Fitting an antibody to a Monosporascus RanBP2-type domain protein

A tyrosine in a loop of the target stands out, with both antibody chains gathered around it. The target is a RanBP2-type domain-containing protein from an unclassified Monosporascus, and the binder is an antibody Fv. Every structure and binding effect here is inferred by computation, not observed.

Target sequence: MAEEPIRNATKHWACMGPVGDSRCQAGNDIADVRCRKCQKERGEGDEALANDAYGHKIGTFKTRDTVEYDYTAAGNQVNGGPQANGT

Starting design: VH: QVQLQQSGPELVRPGVSVKISCKGSGYTFTKYHIHWVKQSHAESLEWIGVIDPEEGGTNYNQKFKDKATMTVDISSSTAYLELARLTSEDSAIYYCARLDFAPRSLDYWGQGTLVTVSS VL: DIVMTQTPKFLLVSAGDKVTITCKASQSVDTDLTWYQQKPGQSPKLLIYYASNRHAGVPDRFTGSGYGTDFTFTISTVQAEDLAVYFCQQSKNTPGTFGGGTKVEIK

Structure prediction before any mutation:
């Protein structure tokens, strides 16, 4: 899948930067380009999160401002909120 | 100091409705989802659903979709859970809790609201 | 719904003992598994997220591990203030189901 600009419905991202032998995994507002926990700038390998009930991964950042979205995630939908009822 | 302050206990008769409040403070209310959880016993927690205060979207556990209605009032930073047509099986402690997205975890909980349905 | 089977239901231990609690999921939840502590008369409190990450301010004696269906929570040297019910919750799918809880008492 080709990378694309961050979609308007993507409201959050997960920092996947290294912290010792593990990943940061802090959640961040999409408007914030620096992780609130480790201060790393958003970039390749960080995760774009759905605005659904639990913030499931819907894509992977390729740059600070571009994402490769996984259109098979979350039932073929990148949603803007938890309006999906799980049915 | 993040805080979720819930309304006080409710003692009601079967068939009425109640509306529980959950006021958030110490954080930007619209940046976190609010989840609601029912505790019937010390060892029985059930997820009711979630509301996004910013965009108003909801997702309900199918078990509660005809029982519970979640709303928010952004101007007062308050979430609400309304429980309809109460029966004795609805007697429980009801919690609101804030979801932190990346951890997918409820990082702060309200103190709980006891609902007692008695005949 | 994903069923979370939590064992044991009850532990009576001495201060300084190691406590081990397990949760088994009926299908994979990857690492979307959280541990909560609920002390008597209190609301639940977040301890461990993503199966193994301690929430801020959680003492080092609390650890978690696991992936997929089998998860373990450990208190390495239990202290009197650890008297509580402990719950796991999966957040892979809605509804986010909880384990049945483990009551830990200190003799």
């Amino acid at each position: 899948m080709a990378e694309e600009p961050i979609r308007n419905a993507t409201k959050h991202w997960a920092c996947m930067g290294p912290v010792g032998d593990s990943r940061c995994q802090a959640g961040n507002d999409i408007a914030d380009v620096r992780c609130r926990k480790c201060q790393k700038e958003r970039g390749e390998g960080d995760e774009a999160l759905a605005n659904d009930a639990y913030g499931h991964k819907i894509g992977t950042f390729k740059t600070r401002d571009t994402v490769e979205y996984d259109y098979t995630a979350a039932g073929n939908q990148v949603n803007g909120g938890p309006q999906a009822n799980g049915t | 100091q993040v805080q979720l302050q819930q309304s006080g206990p409710e003692l009601v008769r079967p068939g009425v409705s109640v509306k529980i409040s959950c006021k958030g403070s110490g954080y930007t209310f619209t940046k976190y989802h609010i989840h609601w959880v029912k505790q019937s016993h010390a060892e029985s927690l059930e997820w009711i659903g979630v509301i996004d205060p910013e965009e108003g979207g909801t997702n309900y556990n199918q078990k509660f979709k005809d029982k519970a209605t979640m709303t928010v009032d952004i101007s007062s930073s308050t979430a609400y859970l309304e429980l309809a047509r109460l029966t004795s099986e609805d007697s429980a402690i009801y919690y609101c809790a804030r979801l932190d997205f990346a951890p997918r975890s409820l990082d702060y909980w309200g103190q709980g609201t006891l609902v007692t349905v008695s005949s | 719904d994903i069923v979370m089977t939590q064992t044991p239901k009850f532990l009576l231990v001495s201060a300084g003992d190691k406590v081990t609690i397990t949760c088994k999921a009926s299908q994979s939840v990857d690492t979307d598994l959280t541990w909560y502590q609920q002390k008597p008369g209190q609301s639940p409190k977040l301890l461990i997220y993503y199966a193994s990450n301690r929430h801020a301010g959680v003492p080092d004696r609390f650890t978690g591990s696991g992936y997929g269906t089998d998860f373990t929570f450990t208190i390495s040297t239990v202290q009197a203030e650890d008297l509580a019910v402990y719950f796991c919750q999966q957040s892979k799918n809605t509804p986010g189901t909880f384990g049945g809880g483990t009551k830990v008492e200190i003799k």

Numbering runs sequentially along each chain, and that tyrosine is the target's Tyr54. Each mutant is compared with the parent, the best design so far.

1. Problem: Heavy-chain Ala102, in CDR-H3, touches the target's Ala26. Does A102L make a better binder? Solution: Yes, by prediction, and this mutant becomes the parent. Leucine keeps that contact, reaches the target's Arg36 and forms a backbone hydrogen bond with its Gly27. The larger nonpolar side chain probably fills space that alanine leaves empty.

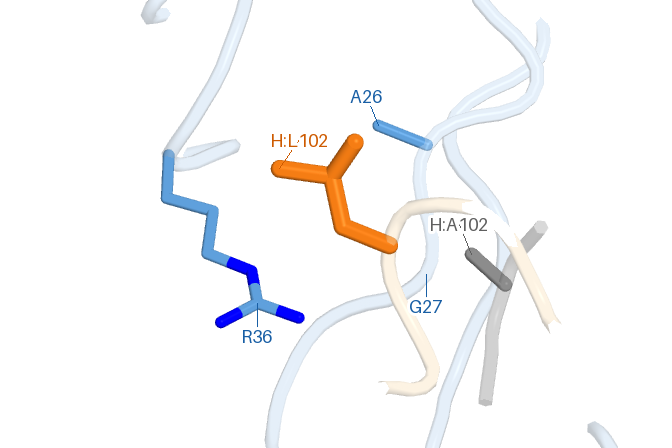
Heavy-chain A102L by the target's Ala26, Gly27 and Arg36, with the old binder overlaid on the new pose (old side chain gray, new orange, target blue). Here and below, any dashes link polar atoms that lie close in one sampled model; the text counts only contacts that most of the models share.

2. Problem: Heavy-chain His33, in CDR-H1, hydrogen-bonds to the target's Asn51 and Asp52 backbone and touches its Pro82. Is predicted binding diminished by H33Y? Solution: Yes, greatly. Tyrosine keeps the Asn51 bond and Pro82 contact but loses Asp52, and heavy-chain Asp52 lets go of Asn51. The bigger ring may fit this polar spot poorly.

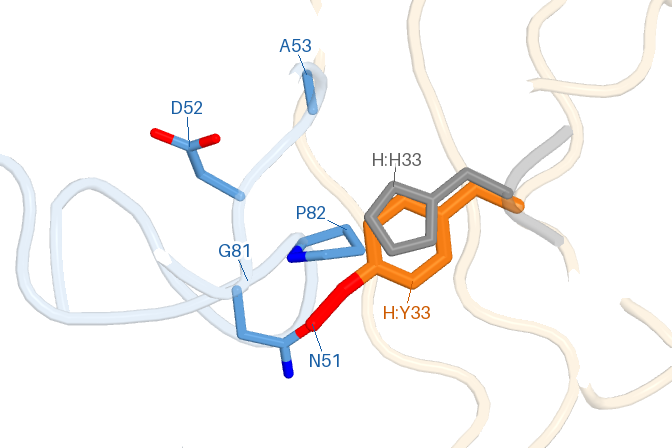
Heavy-chain H33Y near the target's Asn51, Asp52 and Pro82.

3. Problem: Light-chain Ser91, in CDR-L3, lies against the target's Tyr54, and its backbone bonds to the target's His56. Is S91I a predicted help, hindrance or neither? Solution: A large hindrance. Isoleucine keeps both contacts, but hydrogen bonds to the target's Gln25 and Gly27 disappear elsewhere. Its bulk may nudge neighboring loops out of place.

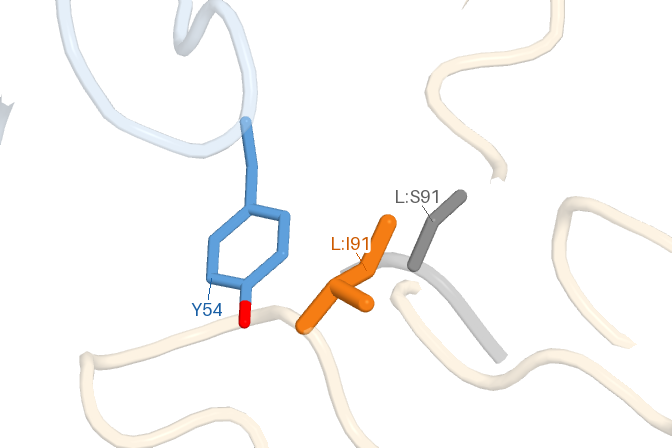
Light-chain S91I beside the target's Tyr54.

4. Problem: Heavy-chain Leu102 rests against the target's Ala26 and Arg36. With L102N, is predicted binding increased, decreased or unchanged? Solution: Sharply decreased. Asparagine trades those partners for the target's Ala14 and Gln25, bonding to the Gln25 backbone. A new hydrogen bond apparently cannot replace leucine's nonpolar fit.

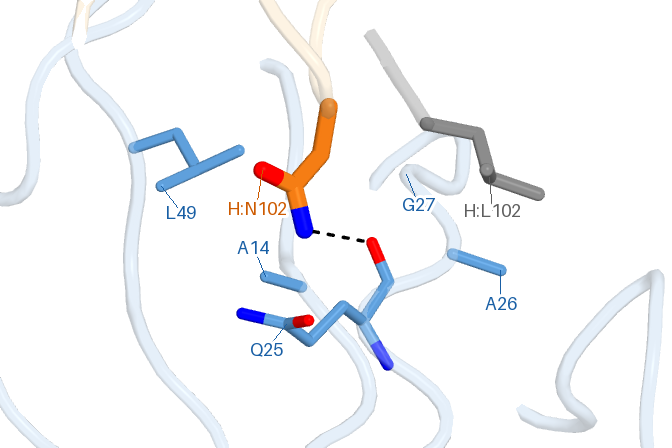
Heavy-chain L102N by the target's Ala14, Gln25 and Ala26, with the old binder overlaid on the new pose.

5. Problem: Light-chain Ser91 still adjoins the target's Tyr54 and His56. Does S91Y improve the binder? Solution: No, it is predicted to be far worse. Tyrosine touches Tyr54 but loses the backbone bond to His56. Together with isoleucine, this suggests there is room only for something small.

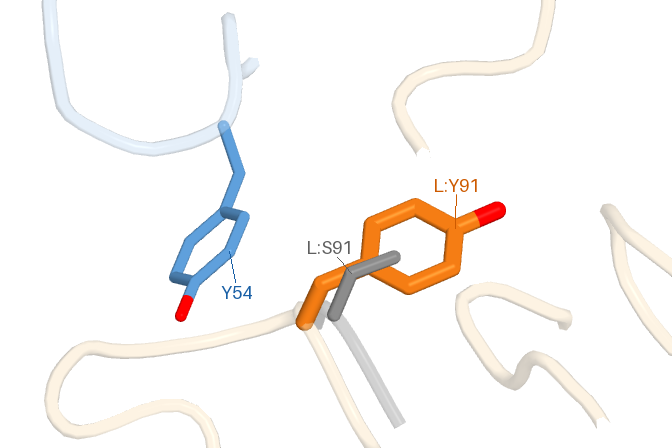
Light-chain S91Y beside the target's Tyr54.

6. Problem: Heavy-chain Arg104, in CDR-H3, touches the target's Leu49 and bonds to its Gly55 backbone, while light-chain Ser91 meets its Tyr54 and His56. Do heavy-chain R104E and light-chain S91I diminish predicted binding? Solution: Yes, severely, and the binder cannot be placed reliably. Glutamate cannot donate arginine's hydrogen bonds, but S91I is already harmful alone, so glutamate's share is unclear.

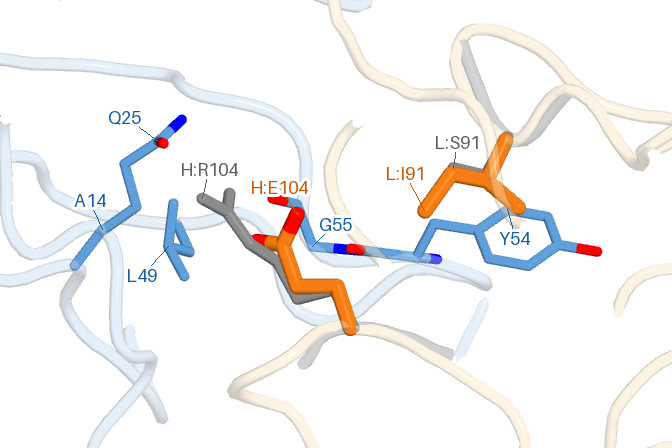
Heavy-chain R104E and light-chain S91I, overlaid on the parent's pose, near the target's Leu49, Tyr54 and Gly55.

7. Problem: Heavy-chain His33 meets the target's Asn51, Asp52 and Pro82, and heavy-chain Leu99, in CDR-H3, touches its Tyr54. What is the verdict on H33K with L99F? Solution: A predicted help, and both are carried forward. Lysine keeps the Asn51 bond and lies against the target's Asp52, whose charge should suit it. Phenylalanine spans the target's Ala53 and Tyr54, and heavy-chain Trp47 also reaches Tyr54. Either substitution could account for the gain.

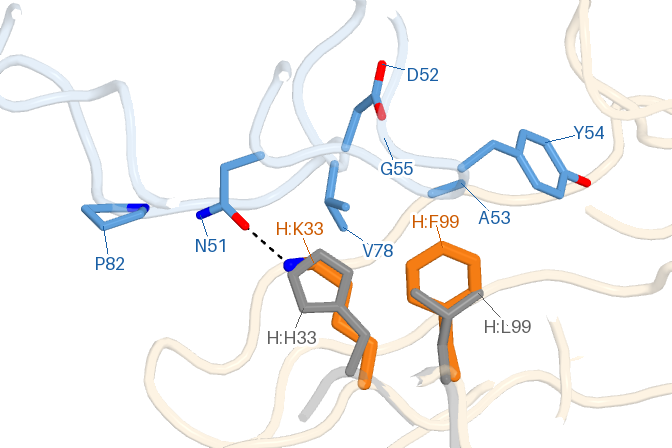
Heavy-chain H33K and L99F along the target's Asn51, Asp52, Ala53 and Tyr54.

8. Problem: Heavy-chain Asp52, in CDR-H2, now only grazes the target's Asn51, and light-chain Asn53, in CDR-L2, hydrogen-bonds to its Gln25. How do heavy-chain D52T and light-chain N53D change predicted binding? Solution: It increases, giving a new parent. Threonine makes no lasting contact, while aspartate forms a salt bridge with the target's Lys37. The pose shifts, and light-chain Thr31 and Tyr50 bond to Gln25. The charge pairing is a plausible cause, though neither substitution is tested alone.

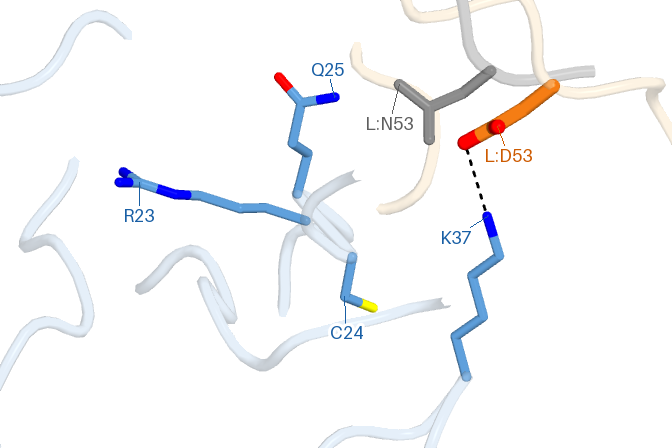
Light-chain N53D near the target's Gln25 and Lys37.

9. Problem: Heavy-chain Leu102 contacts the target's Ala26, Gly27 and Arg36, and light-chain framework Tyr49 hydrogen-bonds to its Lys37. Do heavy-chain L102M and light-chain Y49W make a better binder? Solution: No, a worse one by prediction. Methionine keeps leucine's contacts, but tryptophan gives up Lys37 to lean on the target's Gln25, and heavy-chain Arg104 loses the target's Gly55. The missing hydroxyl may matter, although methionine could contribute.

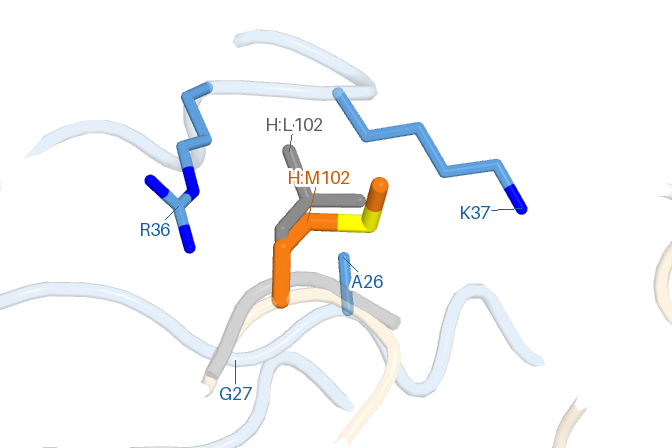
Heavy-chain L102M by the target's Ala26, Gly27 and Arg36.

10. Problem: Light-chain Thr31, in CDR-L1, hydrogen-bonds to the target's Gln25, and light-chain Asn93, in CDR-L3, brushes its Tyr54 and His56. Is predicted binding diminished by T31L with N93V? Solution: Yes, it is. Leucine only skims Gln25, and valine finds no stable partner. Losing threonine's hydrogen bond is a likely cost, though the effects cannot be separated.

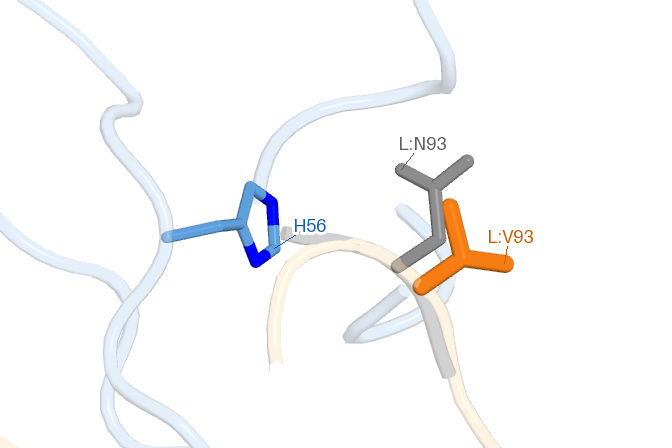
Light-chain N93V near the target's His56.

11. Problem: Heavy-chain Phe101, in CDR-H3, touches the target's His12 and Gly55, while heavy-chain Arg104 touches its Leu49 and bonds to its Gln25 and Gly55 backbones. Do F101Y and R104H help, hinder or neither? Solution: They are predicted to hinder badly. Tyrosine bonds to the target's Asp52 backbone and histidine to its Tyr54 backbone, but arginine's contacts vanish, as does heavy-chain His35's bond to the target's Ala53. Histidine may be too short to bridge the site.

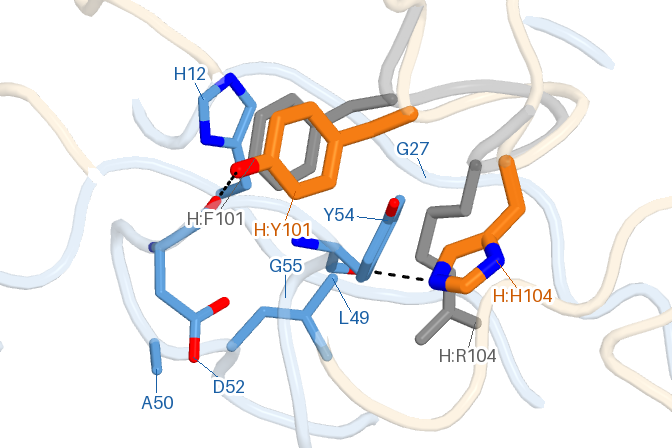
Heavy-chain F101Y and R104H among the target's His12, Asp52, Tyr54 and Gly55.

12. Problem: Heavy-chain His35, in CDR-H1, bonds to the target's Ala53 backbone and, like heavy-chain Phe99, touches both Ala53 and Tyr54. With H35L and F99I, does predicted binding rise, fall or hold? Solution: It falls steeply, and no trustworthy pose emerges. Removing both rings and a hydrogen bond probably dismantles the pocket for Tyr54.

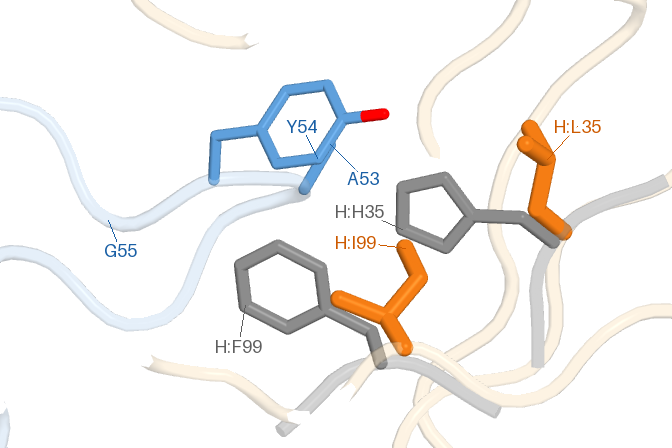
Heavy-chain H35L and F99I near the target's Ala53 and Tyr54.

13. Problem: In CDR-L3, light-chain Thr94 grazes the target's Tyr54 and His56, and the light-chain Gly96 backbone bonds to Tyr54. Do T94N and G96F improve the binder? Solution: No, the prediction is far worse. Asparagine has no consistent contact. Phenylalanine touches the target's Ala53, Tyr54 and His56, but the backbone bond is gone and heavy-chain Trp47 loses its hold. The new ring may crowd an occupied pocket.

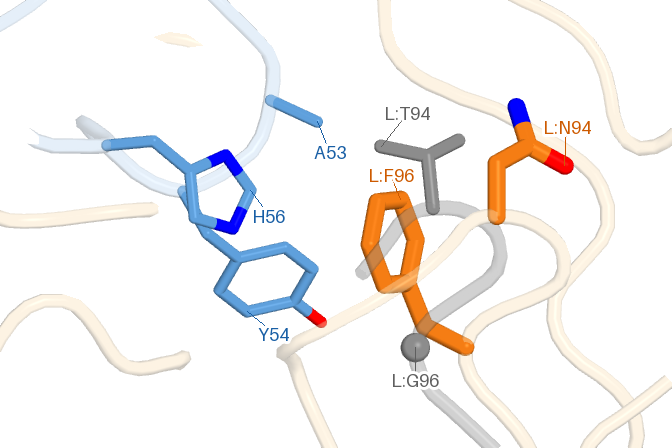
Light-chain T94N and G96F near the target's Ala53, Tyr54 and His56.

14. Problem: Heavy-chain Arg104 links the target's Gln25, Leu49 and Gly55, and light-chain Thr94 skims its Tyr54 and His56. Do heavy-chain R104Q and light-chain T94L diminish predicted binding? Solution: Yes, greatly, leaving the binder's position uncertain. Glutamine lacks arginine's reach and charge, a likely cause given how little Thr94 touches, but leucine could also interfere.

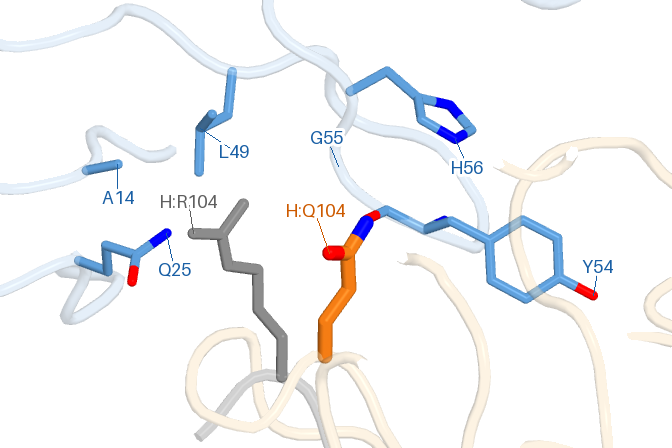
Heavy-chain R104Q near the target's Gln25, Leu49 and Gly55.

15. Problem: Heavy-chain Phe99 covers the target's Ala53 and Tyr54, and light-chain Asp53 pairs with its Lys37. What is the verdict on heavy-chain F99M with light-chain D53Q? Solution: A large predicted hindrance. The pose shifts, methionine retains only Tyr54, and neutral glutamine has no steady partner. The lost ring and lost salt bridge may both count.

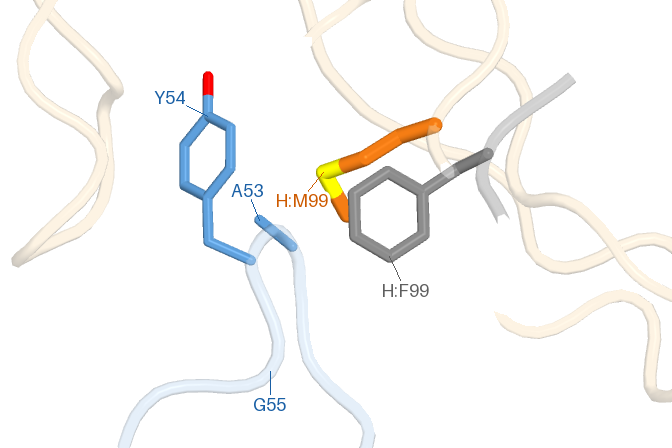
Heavy-chain F99M by the target's Ala53 and Tyr54.

16. Problem: Heavy-chain Phe99 meets the target's Ala53 and Tyr54, while heavy-chain Phe101 touches its His12 and Gly55 and shares a backbone bond with its Gly27. Do F99L and F101H increase, decrease or preserve predicted binding? Solution: They decrease it sharply. Leucine loses Ala53. Histidine touches the target's His12, Gly27 and Asn28 but loses Gly55 and the backbone bond. Smaller side chains seem to support this loop less well.

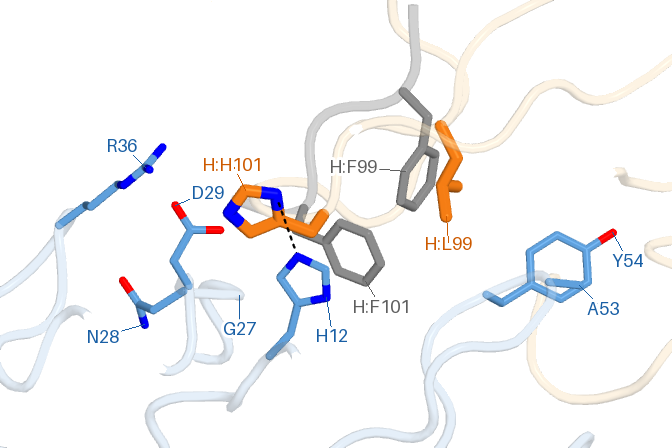
Heavy-chain F99L and F101H near the target's His12, Gly27, Ala53 and Tyr54.

17. Problem: Heavy-chain Glu55, in CDR-H2, brushes the target's Asn51, and heavy-chain Arg104 bonds to its Gln25 and Gly55 backbones. Do E55L and R104Y make a better binder? Solution: No, a far worse one by prediction, with no dependable pose. A rigid ring probably cannot reproduce arginine's bonds, though Arg104 is never replaced alone.

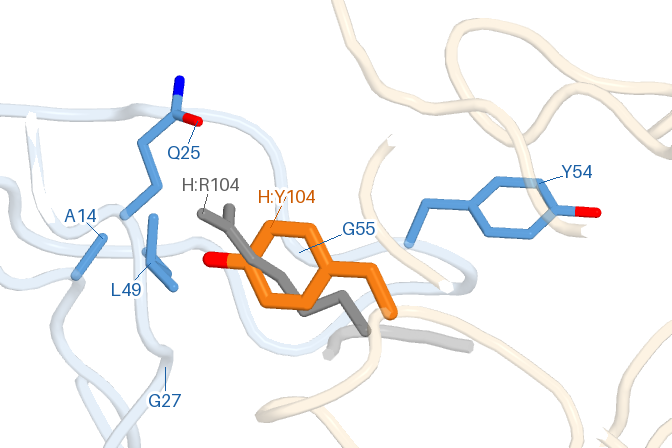
Heavy-chain R104Y near the target's Gln25, Leu49 and Gly55.

18. Problem: Heavy-chain Phe99 lies against the target's Ala53 and Tyr54, and heavy-chain Leu102 against its Ala26 and Arg36. Is predicted binding diminished by F99I with L102F? Solution: Yes, heavily. Isoleucine keeps only Tyr54, and phenylalanine moves to the target's Gln25. The pose shifts and the backbone bonds to the target's Gly27 break, suggesting that nonpolar character is insufficient without the right shape.

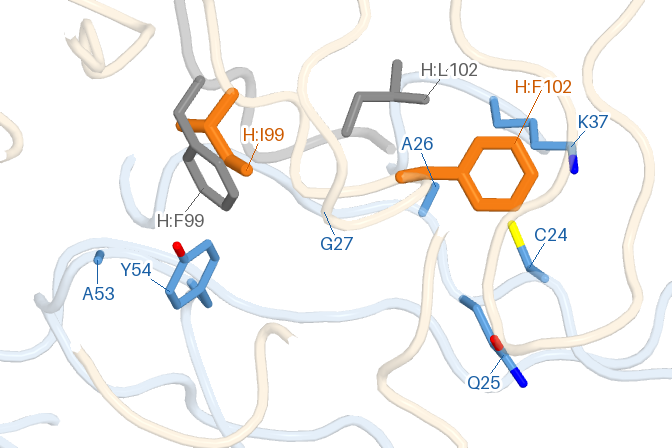
Heavy-chain F99I and L102F near the target's Gln25, Ala26, Ala53 and Tyr54.

The best design is mutant 8, carrying heavy-chain H33K, D52T, L99F and A102L plus light-chain N53D. It is predicted to bind far better than the start, with a confidently modelled interface.

Final design: VH: QVQLQQSGPELVRPGVSVKISCKGSGYTFTKYKIHWVKQSHAESLEWIGVITPEEGGTNYNQKFKDKATMTVDISSSTAYLELARLTSEDSAIYYCARFDFLPRSLDYWGQGTLVTVSS VL: DIVMTQTPKFLLVSAGDKVTITCKASQSVDTDLTWYQQKPGQSPKLLIYYASDRHAGVPDRFTGSGYGTDFTFTISTVQAEDLAVYFCQQSKNTPGTFGGGTKVEIK

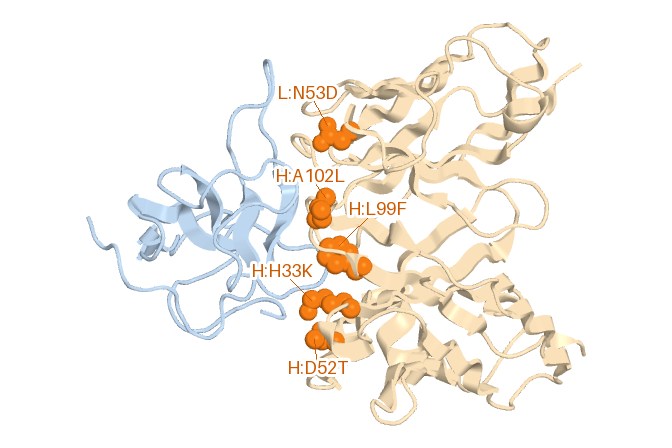
The final complex, target pale blue and binder pale orange, with side chains that differ from the start as orange spheres.

What does this target want? The predictions favor enclosing its Ala53 and Tyr54 with the rings of heavy-chain His35, Trp47 and Phe99, while light-chain Ser91 and Gly96 stay small and supply backbone bonds. In CDR-H3, they favor Phe101 and a medium-sized nonpolar Leu102, both bonded through the backbone to the target's Gly27, and a long Arg104 bridging its Gln25 and Gly55.

Around that core, the favored design matches polar partners: heavy-chain Lys33 with the target's Asn51 and Asp52, heavy-chain Asp100 with its Arg36, light-chain Tyr49 and Asp53 with its Lys37, and light-chain Thr31 and Tyr50 with its Gln25.

Single substitutions argue against bulk at light-chain 91, tyrosine at heavy-chain 33 and asparagine at heavy-chain 102. Paired substitutions, with less certain attribution, argue against filling light-chain 96, stripping the polar groups that meet the target's Gln25 and Lys37, or replacing heavy-chain His35, Phe99, Phe101 or Arg104.